# Editing a minibinder against a SUKH-3 immunity protein

The site on this SUKH-3 immunity protein, from a Streptomycetaceae toxin-antitoxin system, mixes aromatic rings with acidic and basic side chains. A binder has to cover the rings while placing its own charges beside suitable partners.

Target sequence: MSGTDGRTGVPALREALGGAAEVEVHPFDPERACADYAEEGYQVTDRLREFLAAWGGLTVTWRFRGAETALTTATGPTLESTHAFPRSVGIWSRRLGQQVALVGTAFGTEEALLLAEDGDVLLVGDAGFQRVGRGFAEAVRRLVAADYDRTFFWPDPPTPAAG

Starting minibinder, 67 residues: LDPRFALYLERIRQLGDRKRYFVTIDDRRDEPVIDFAVTVPADMPDDRVAEAIEAEADATLERAARR

The two are predicted to dock like this:
Amino acid sequence: MSGTDGRTGVPALREALGGAAEVEVHPFDPERACADYAEEGYQVTDRLREFLAAWGGLTVTWRFRGAETALTTATGPTLESTHAFPRSVGIWSRRLGQQVALVGTAFGTEEALLLAEDGDVLLVGDAGFQRVGRGFAEAVRRLVAADYDRTFFWPDPPTPAAG
Amino acid sequence: LDPRFALYLERIRQLGDRKRYFVTIDDRRDEPVIDFAVTVPADMPDDRVAEAIEAEADATLERAARR
Repeated sequence: MSGTDGRTGVPALREALGGAAEVEVHPFDPERACADYAEEGYQVTDRLREFLAAWGGLTVTWRFRGAETALTTATGPTLESTHAFPRSVGIWSRRLGQQVALVGTAFGTEEALLLAEDGDVLLVGDAGFQRVGRGFAEAVRRLVAADYDRTFFWPDPPTPAAG
Repeated sequence: LDPRFALYLERIRQLGDRKRYFVTIDDRRDEPVIDFAVTVPADMPDDRVAEAIEAEADATLERAARR
């Protein structure tokens, strides 16, 4: 679906955030975004297509620890991430037991946002992974409110002996 | 750098007068552990680039180990 009509989740996101964050909606073409992802080496799954149609091309700005910060699902900045290369995303999908997709960046470029097939939203950066919440709008709300589990982890290969 | 790990150069991107090196720290089992990048002056000699990449890989592994 084109432009504003295609991003049907934005009104719910703005309602969930209230005045705590600013949501900027950029011009966005989901088909162009899918082509850009594929060109960079990412697998374009049905889940990623669905995400881009609903949530692509957004920037959310809020105050975090006294400073302004942002997350974005805009394709250019997302594909410039230094924390979620295509091969790594594939390996992490295997280790997590479900596909994950690179969908954005958060805290400027310090973190990459990943979306799992079950709707779980994760951050990944230098310190590891964090589980933010289930569903993109809820995850953004939790990020803005600083109301999420900040435990870091790495998805390790399972060992047979560790059971 | 711990000999168990290897560095895999994913990409080099020119950013004006700087270059960004995109690097994965690989387990010897050919599975990535951690992705990182290093941005250096574009005219940095290759041996200095290698030193910068290895230093950041060591720092990254040290941060990962403290979890």

All structures and all gains or losses in binding were computed, and none was checked by experiment. The starting binder met the site with three strands, a loop and the end of a helix. Each candidate was made from the best design so far, and residues belong to the binder unless assigned to the target.

## Candidate 1: F22→W, E31→Q

F22, on the second strand, lay against target F85, and loop residue E31 formed a salt bridge with target R95. Predicted binding was essentially unchanged, and the edits were not kept. W22 added a hydrogen bond to the backbone of target S81, while Q31 traded the bridge for a backbone hydrogen bond, so the effects may have cancelled.

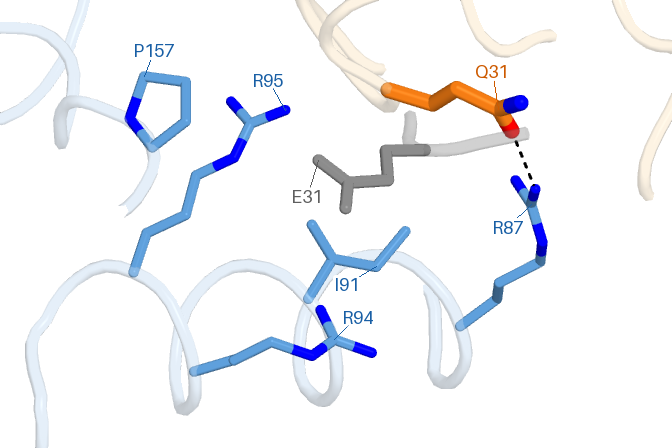
E31→Q near target R87, I91 and R95, with the old side chain gray, the new one orange and target residues blue. In every panel, a dashed line is a polar contact in that particular model; the text goes by what most predictions agree on, which may be fewer bonds.

## Candidate 2: I34→Y, A64→V

I34, on the third strand, touched target W154; helical A64 had no stable partner. The modelled interface deteriorated. No reliable pose emerged to show which enlargement was responsible.

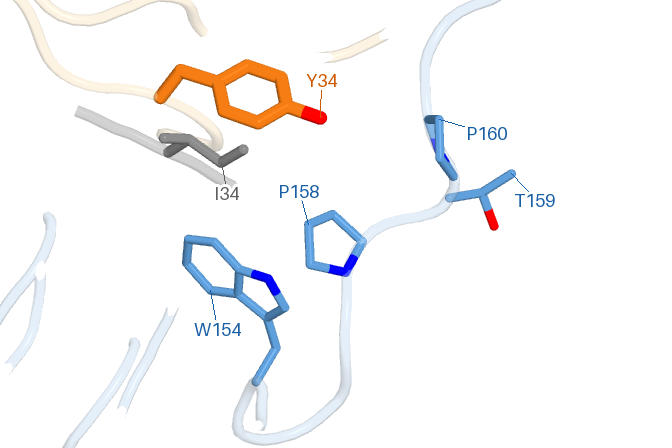
I34→Y near target W154 and P158.

## Candidate 3: R13→E, V23→P

R13 and V23 only grazed target E40 and F85, respectively. Predicted binding was reduced, and the binder could not be placed with confidence. Glutamate may have repelled target E40, or proline, lacking an amide hydrogen, may have disrupted the second strand.

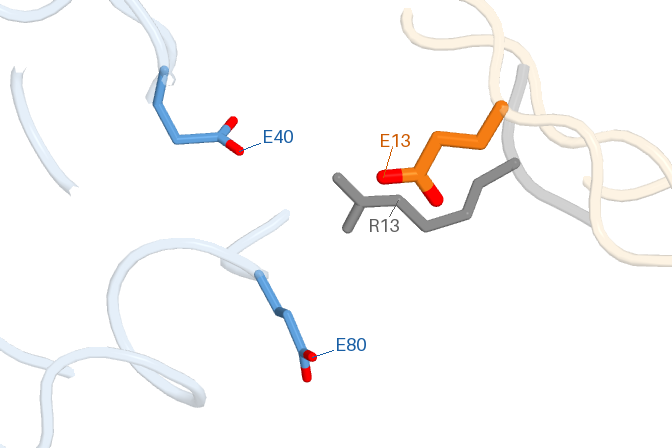
R13→E near target E40 and E80.

## Candidate 4: E10→N, T24→S

E10, on the first strand, rested on target F85, while T24 brushed target F85, R87 and S88. The modelled interface improved greatly, and both edits were carried forward. Their own contacts stayed the same, but P32 and D35 gained contacts with target W92. A neutral amide may suit the ring of target F85 better than a carboxylate, although neither edit was tested alone.

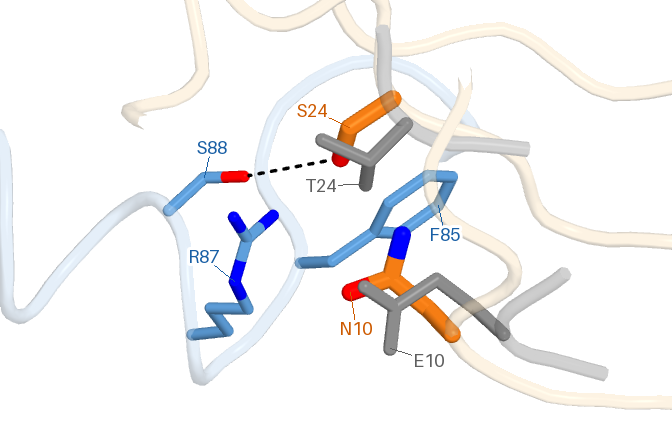
E10→N and T24→S near target F85, R87 and S88.

## Candidate 5: N10→D, F22→I

Both original residues leaned on target F85. This candidate was expected to be a much weaker binder and had no dependable pose. Adding charge beside that ring or removing its aromatic partner could have been responsible.

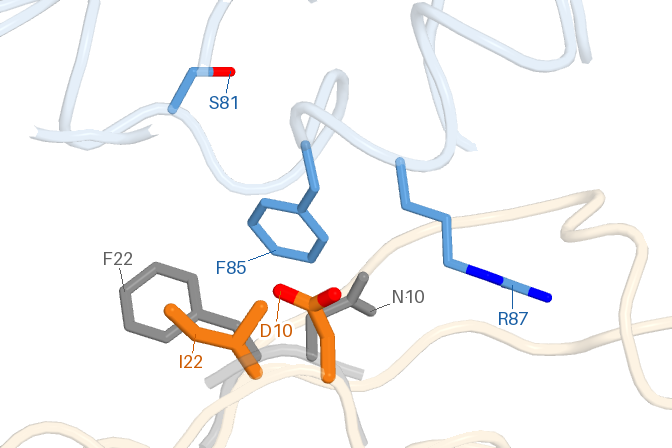
N10→D and F22→I near target S81, F85 and R87.

## Candidate 6: N10→G, R11→S, D26→I, A37→L

N10 and A37 touched target F85 and T82, while R11 and D26 formed salt bridges with target E40 and R87. Predicted binding fell sharply. The pose was uncertain, but removing two paired charges was a plausible cause.

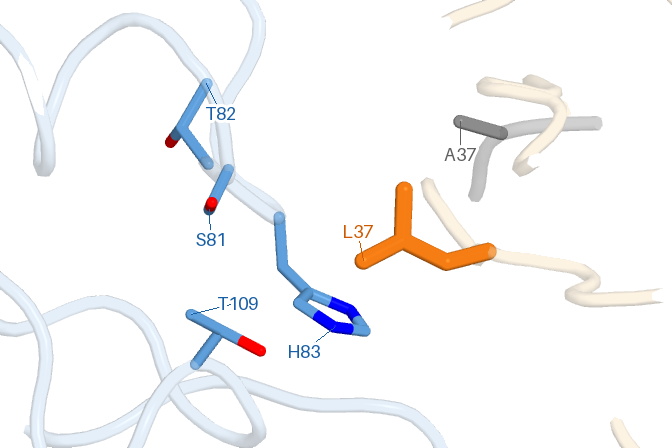
A37→L near target S81, T82 and H83.

## Candidate 7: R13→H, D26→P

R13 now paired with target E40, and D26 with target R87. The modelled interface deteriorated markedly. H13 hydrogen-bonded to target E40 and E80, but P26 made no lasting contact, and Y8 and D30 also lost contacts with target R87. Releasing that arginine probably outweighed the gains.

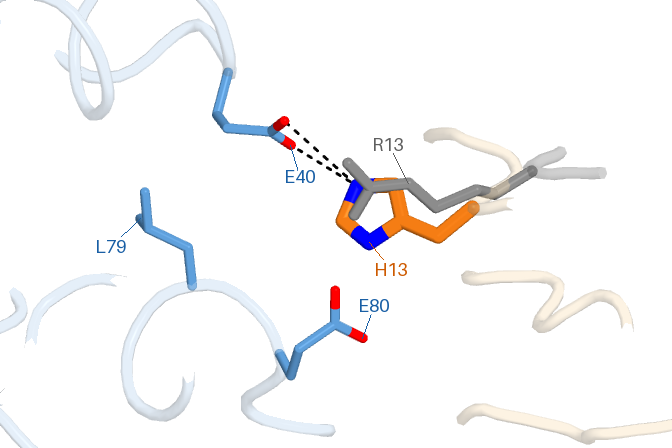
R13→H near target E40, L79 and E80.

## Candidate 8: D30→G, D35→N

D30 made a backbone hydrogen bond to target R87. D35, on the third strand, hydrogen-bonded to target H83, F85 and S88 and touched target W92. Predicted binding was greatly reduced. Disturbing the network around D35 may have mattered, but there was no trustworthy pose to inspect.

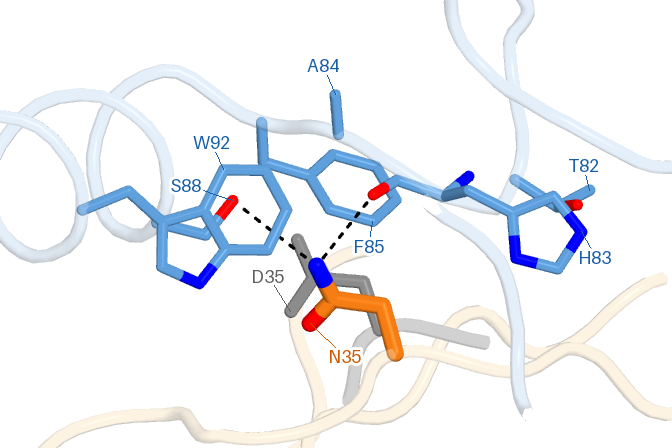
D35→N near target H83, F85, S88 and W92.

## Candidate 9: R13→K, T60→R

R13 formed a salt bridge with target E40, and helical T60 lay against target D126. The result was expected to be a stronger binder and became the best design so far. K13 kept its bridge, while R60 replaced R63 as the charged partner of target D126. Position 60 may offer the better approach to that carboxylate, though K13 could also have contributed.

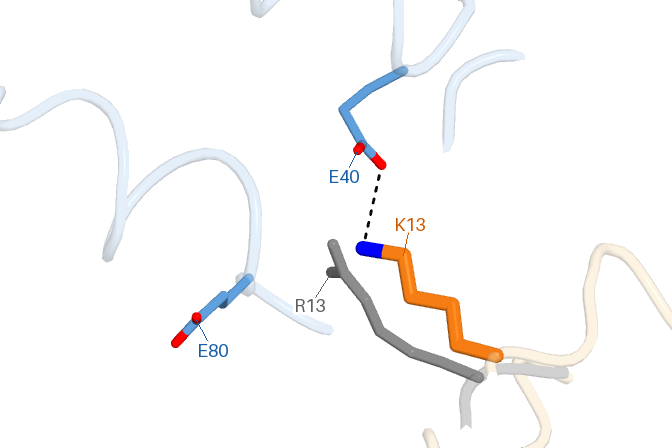
R13→K near target E40 and E80.

## Candidate 10: Y8→R, N10→E, E31→D, R60→S

Y8 touched target R87, N10 target F85, and E31 target I91 and R95; R60 paired with target D126. Predicted binding dropped steeply. Although E10 and D31 formed salt bridges with target R87 and R95, R8 brought positive charge beside target R87, and S60 hardly reached target D126. Repulsion and the lost bridge were likely costs.

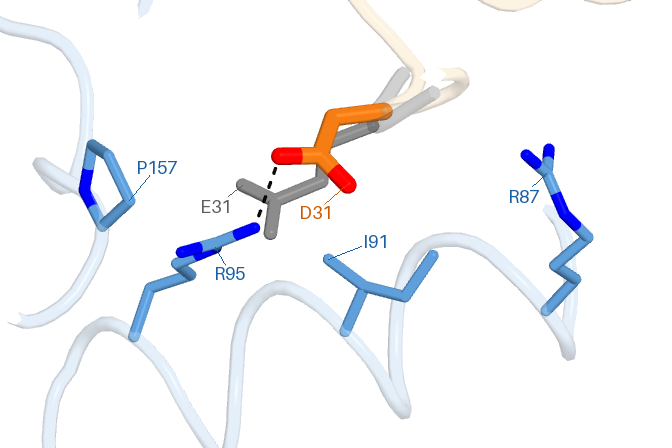
E31→D near target R87, I91 and R95.

## Candidate 11: P32→V, D35→M

P32 sat against target S88 and I91, with a backbone hydrogen bond to target W92; D35 engaged target H83, F85 and S88. The modelled interface deteriorated severely, leaving no convincing pose. Valine may have loosened the loop, and methionine cannot reproduce aspartate's side-chain hydrogen bonds.

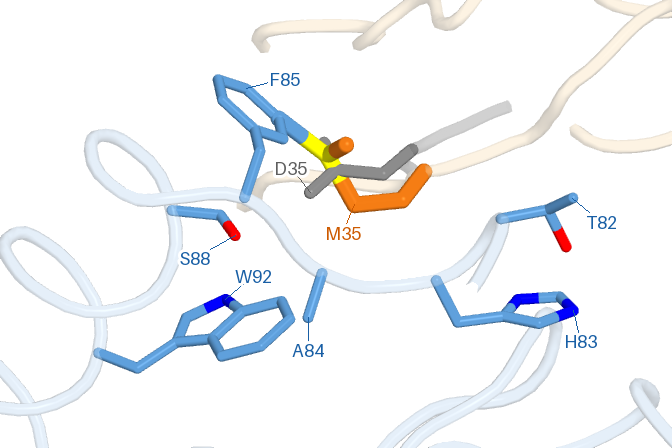
D35→M near target H83, F85 and S88.

## Candidate 12: Y8→R, R60→A

Y8 lay along target R87, and R60 paired with target D126. Predicted binding was reduced. The binder shifted, and R63 recovered its bridge to target D126, perhaps partly offsetting the loss of R60 and the repulsion between R8 and target R87.

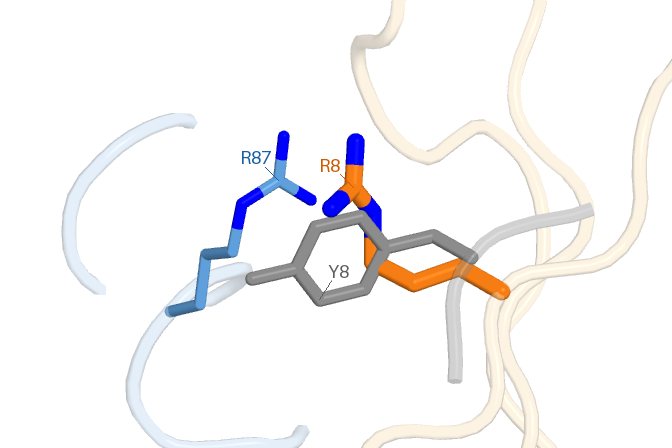
Y8→R beside target R87.

## Candidate 13: K13→N, D35→N

K13 paired with target E40, while D35 hydrogen-bonded to target S88 and the backbone of target F85. A much weaker binder was predicted. N13 lost the bridge, N35 lost the bond to target F85 while gaining one to target H83, and P32 lost its bond to target W92. Asparagine replaces one accepting oxygen with a donor, which may suit this target loop poorly.

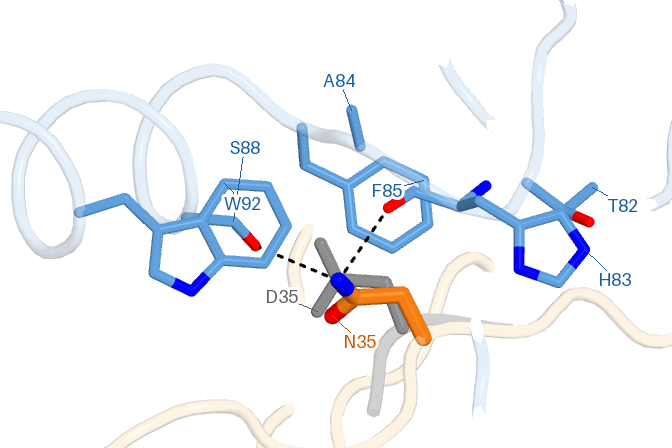
D35→N near target H83, F85 and S88.

## Candidate 14: Y8→R, N10→E, V33→L, R60→V

The original residues contacted target R87, F85, W154 and D126, in that order. Predicted binding was far weaker. L33 stayed on target W154 and E10 paired with target R87, but R8 faced a like charge and V60 could not form a salt bridge, probably repeating the costs of candidate 10.

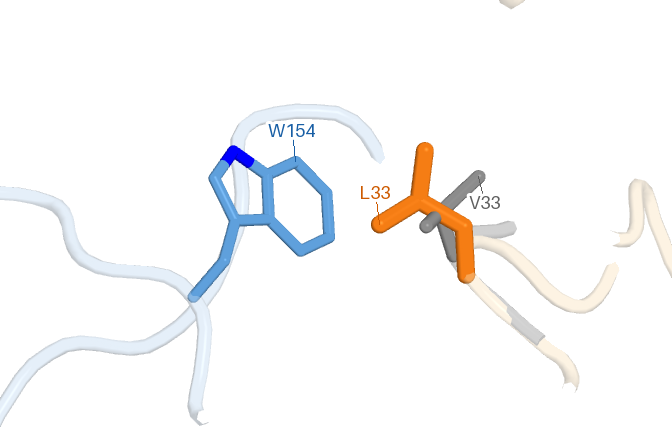
V33→L beside target W154.

## Candidate 15: K13→R, R29→D, V33→F, R60→A

K13 and R60 paired with target E40 and D126; R29 and V33 touched target P157 and W154. The modelled interface deteriorated. R13 kept its bridge and F33 additionally reached target P158, but D29 lost contact and A60 scarcely met target D126. These losses apparently outweighed new salt bridges elsewhere.

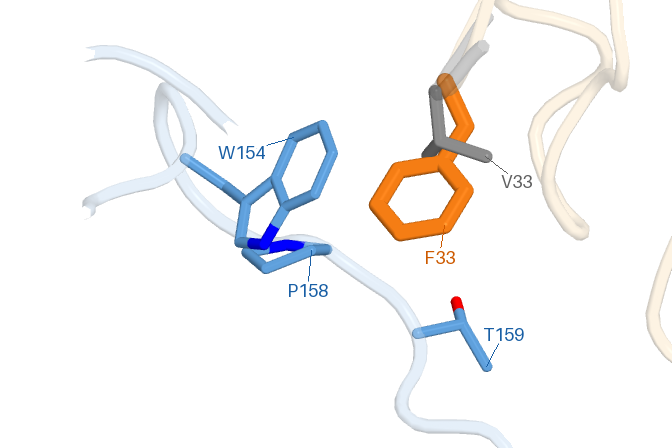
V33→F near target W154, P158 and T159.

## Candidate 16: F22→H, D30→G, E31→D, V33→I

F22 and V33 rested on target F85 and W154. D30 bonded through its backbone to target R87, and E31 touched target I91 and paired with target R95. Predicted binding was improved, and all four edits were kept. The contacts persisted except that with target I91, so they did not explain the gain. Tolerance of G30 here pointed to D35→N as the likelier problem in candidate 8.

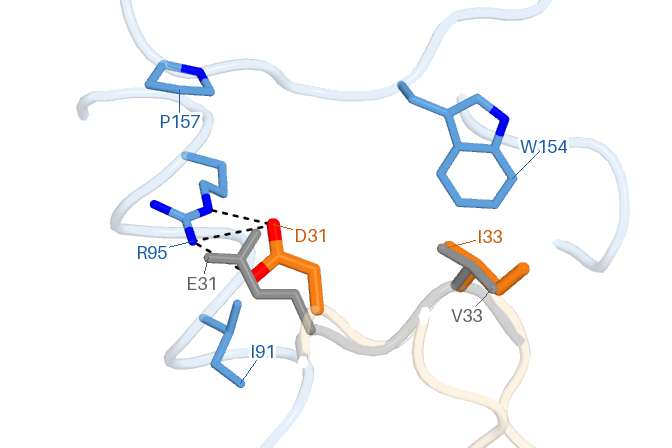
E31→D and V33→I near target I91, R95 and W154.

## Candidate 17: N10→D, D35→N

N10 touched target F85, and D35 engaged target H83, F85 and S88. This pair of edits greatly reduced predicted binding. Both positions kept their partners, but N35 again lacked the hydrogen bond to the backbone of target F85. Net charge was conserved, suggesting that the location of the carboxylate mattered.

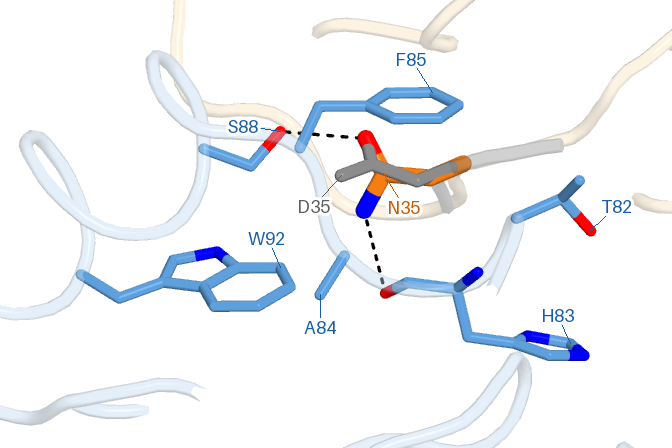
D35→N near target H83, F85 and S88.

## Candidate 18: D26→P, I34→V

D26 paired with target R87, and I34 now lay against target D126. The modelled interface deteriorated substantially. V34 kept its contact, whereas P26 and G30 both let go of target R87. As in candidate 7, proline probably cost both a salt bridge and the neighbouring loop's shape.

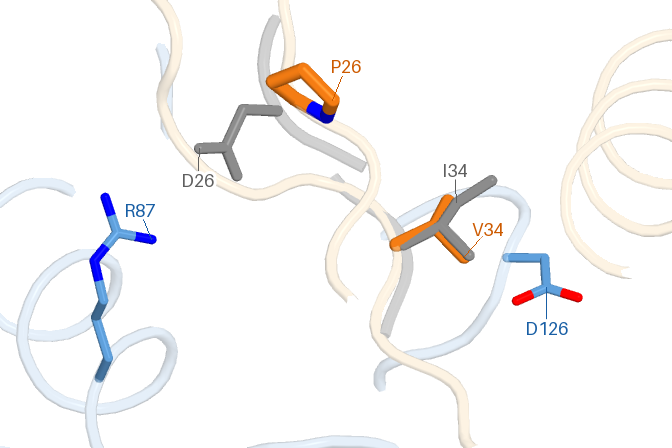
D26→P and I34→V near target R87 and D126.

## Candidate 19: Y8→R, N10→D, D31→E, I33→L

Y8, N10 and I33 touched target R87, F85 and W154, and D31 paired with target R95. The candidate was expected to bind far more weakly. All four contacts survived, so the likely costs were positive charge beside target R87 and a carboxylate against target F85.

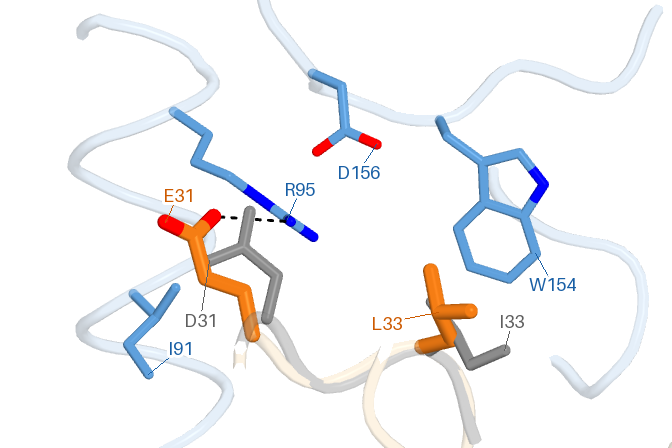
D31→E and I33→L near target R95 and W154.

## The final design

Candidate 16 was the best overall, with predicted binding greatly improved over the start. It carried E10→N, R13→K, F22→H, T24→S, D30→G, E31→D, V33→I and T60→R.

Final sequence: LDPRFALYLNRIKQLGDRKRYHVSIDDRRGDPIIDFAVTVPADMPDDRVAEAIEAEADARLERAARR

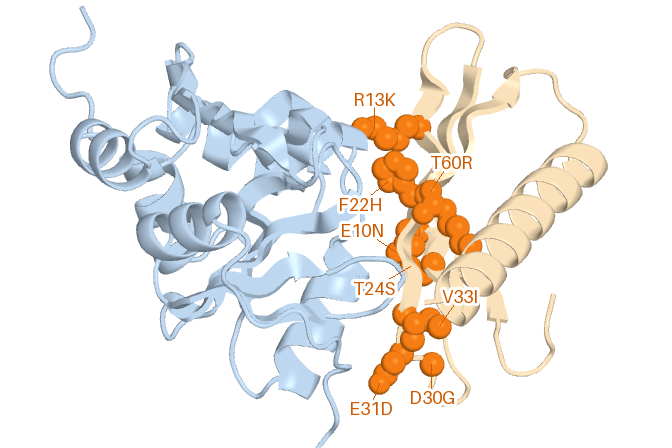
The final complex, with the target pale blue, the binder pale orange and side chains that differ from the start as orange spheres.

## What the target wants from a binder

Because edits always came in groups, preferences at single positions remain inferences. The predictions favored aspartate at 35, hydrogen-bonded to target H83, F85 and S88, with neutral asparagine at 10 and a ring at 22 against target F85. Proline at 32 covered target S88, I91 and W92, and a branched hydrophobic residue at 33 met target W154.

Around this core, the predictions favored matched charges: acids at 26 and 31 for target R87 and R95, bases at 11 and 13 for target E40, and arginine at 60 for target D126. They disfavored designs with arginine at 8, an acid at 10, proline at 23 or 26, loss of the charge at 60, or a replacement for D35, even one as similar as asparagine.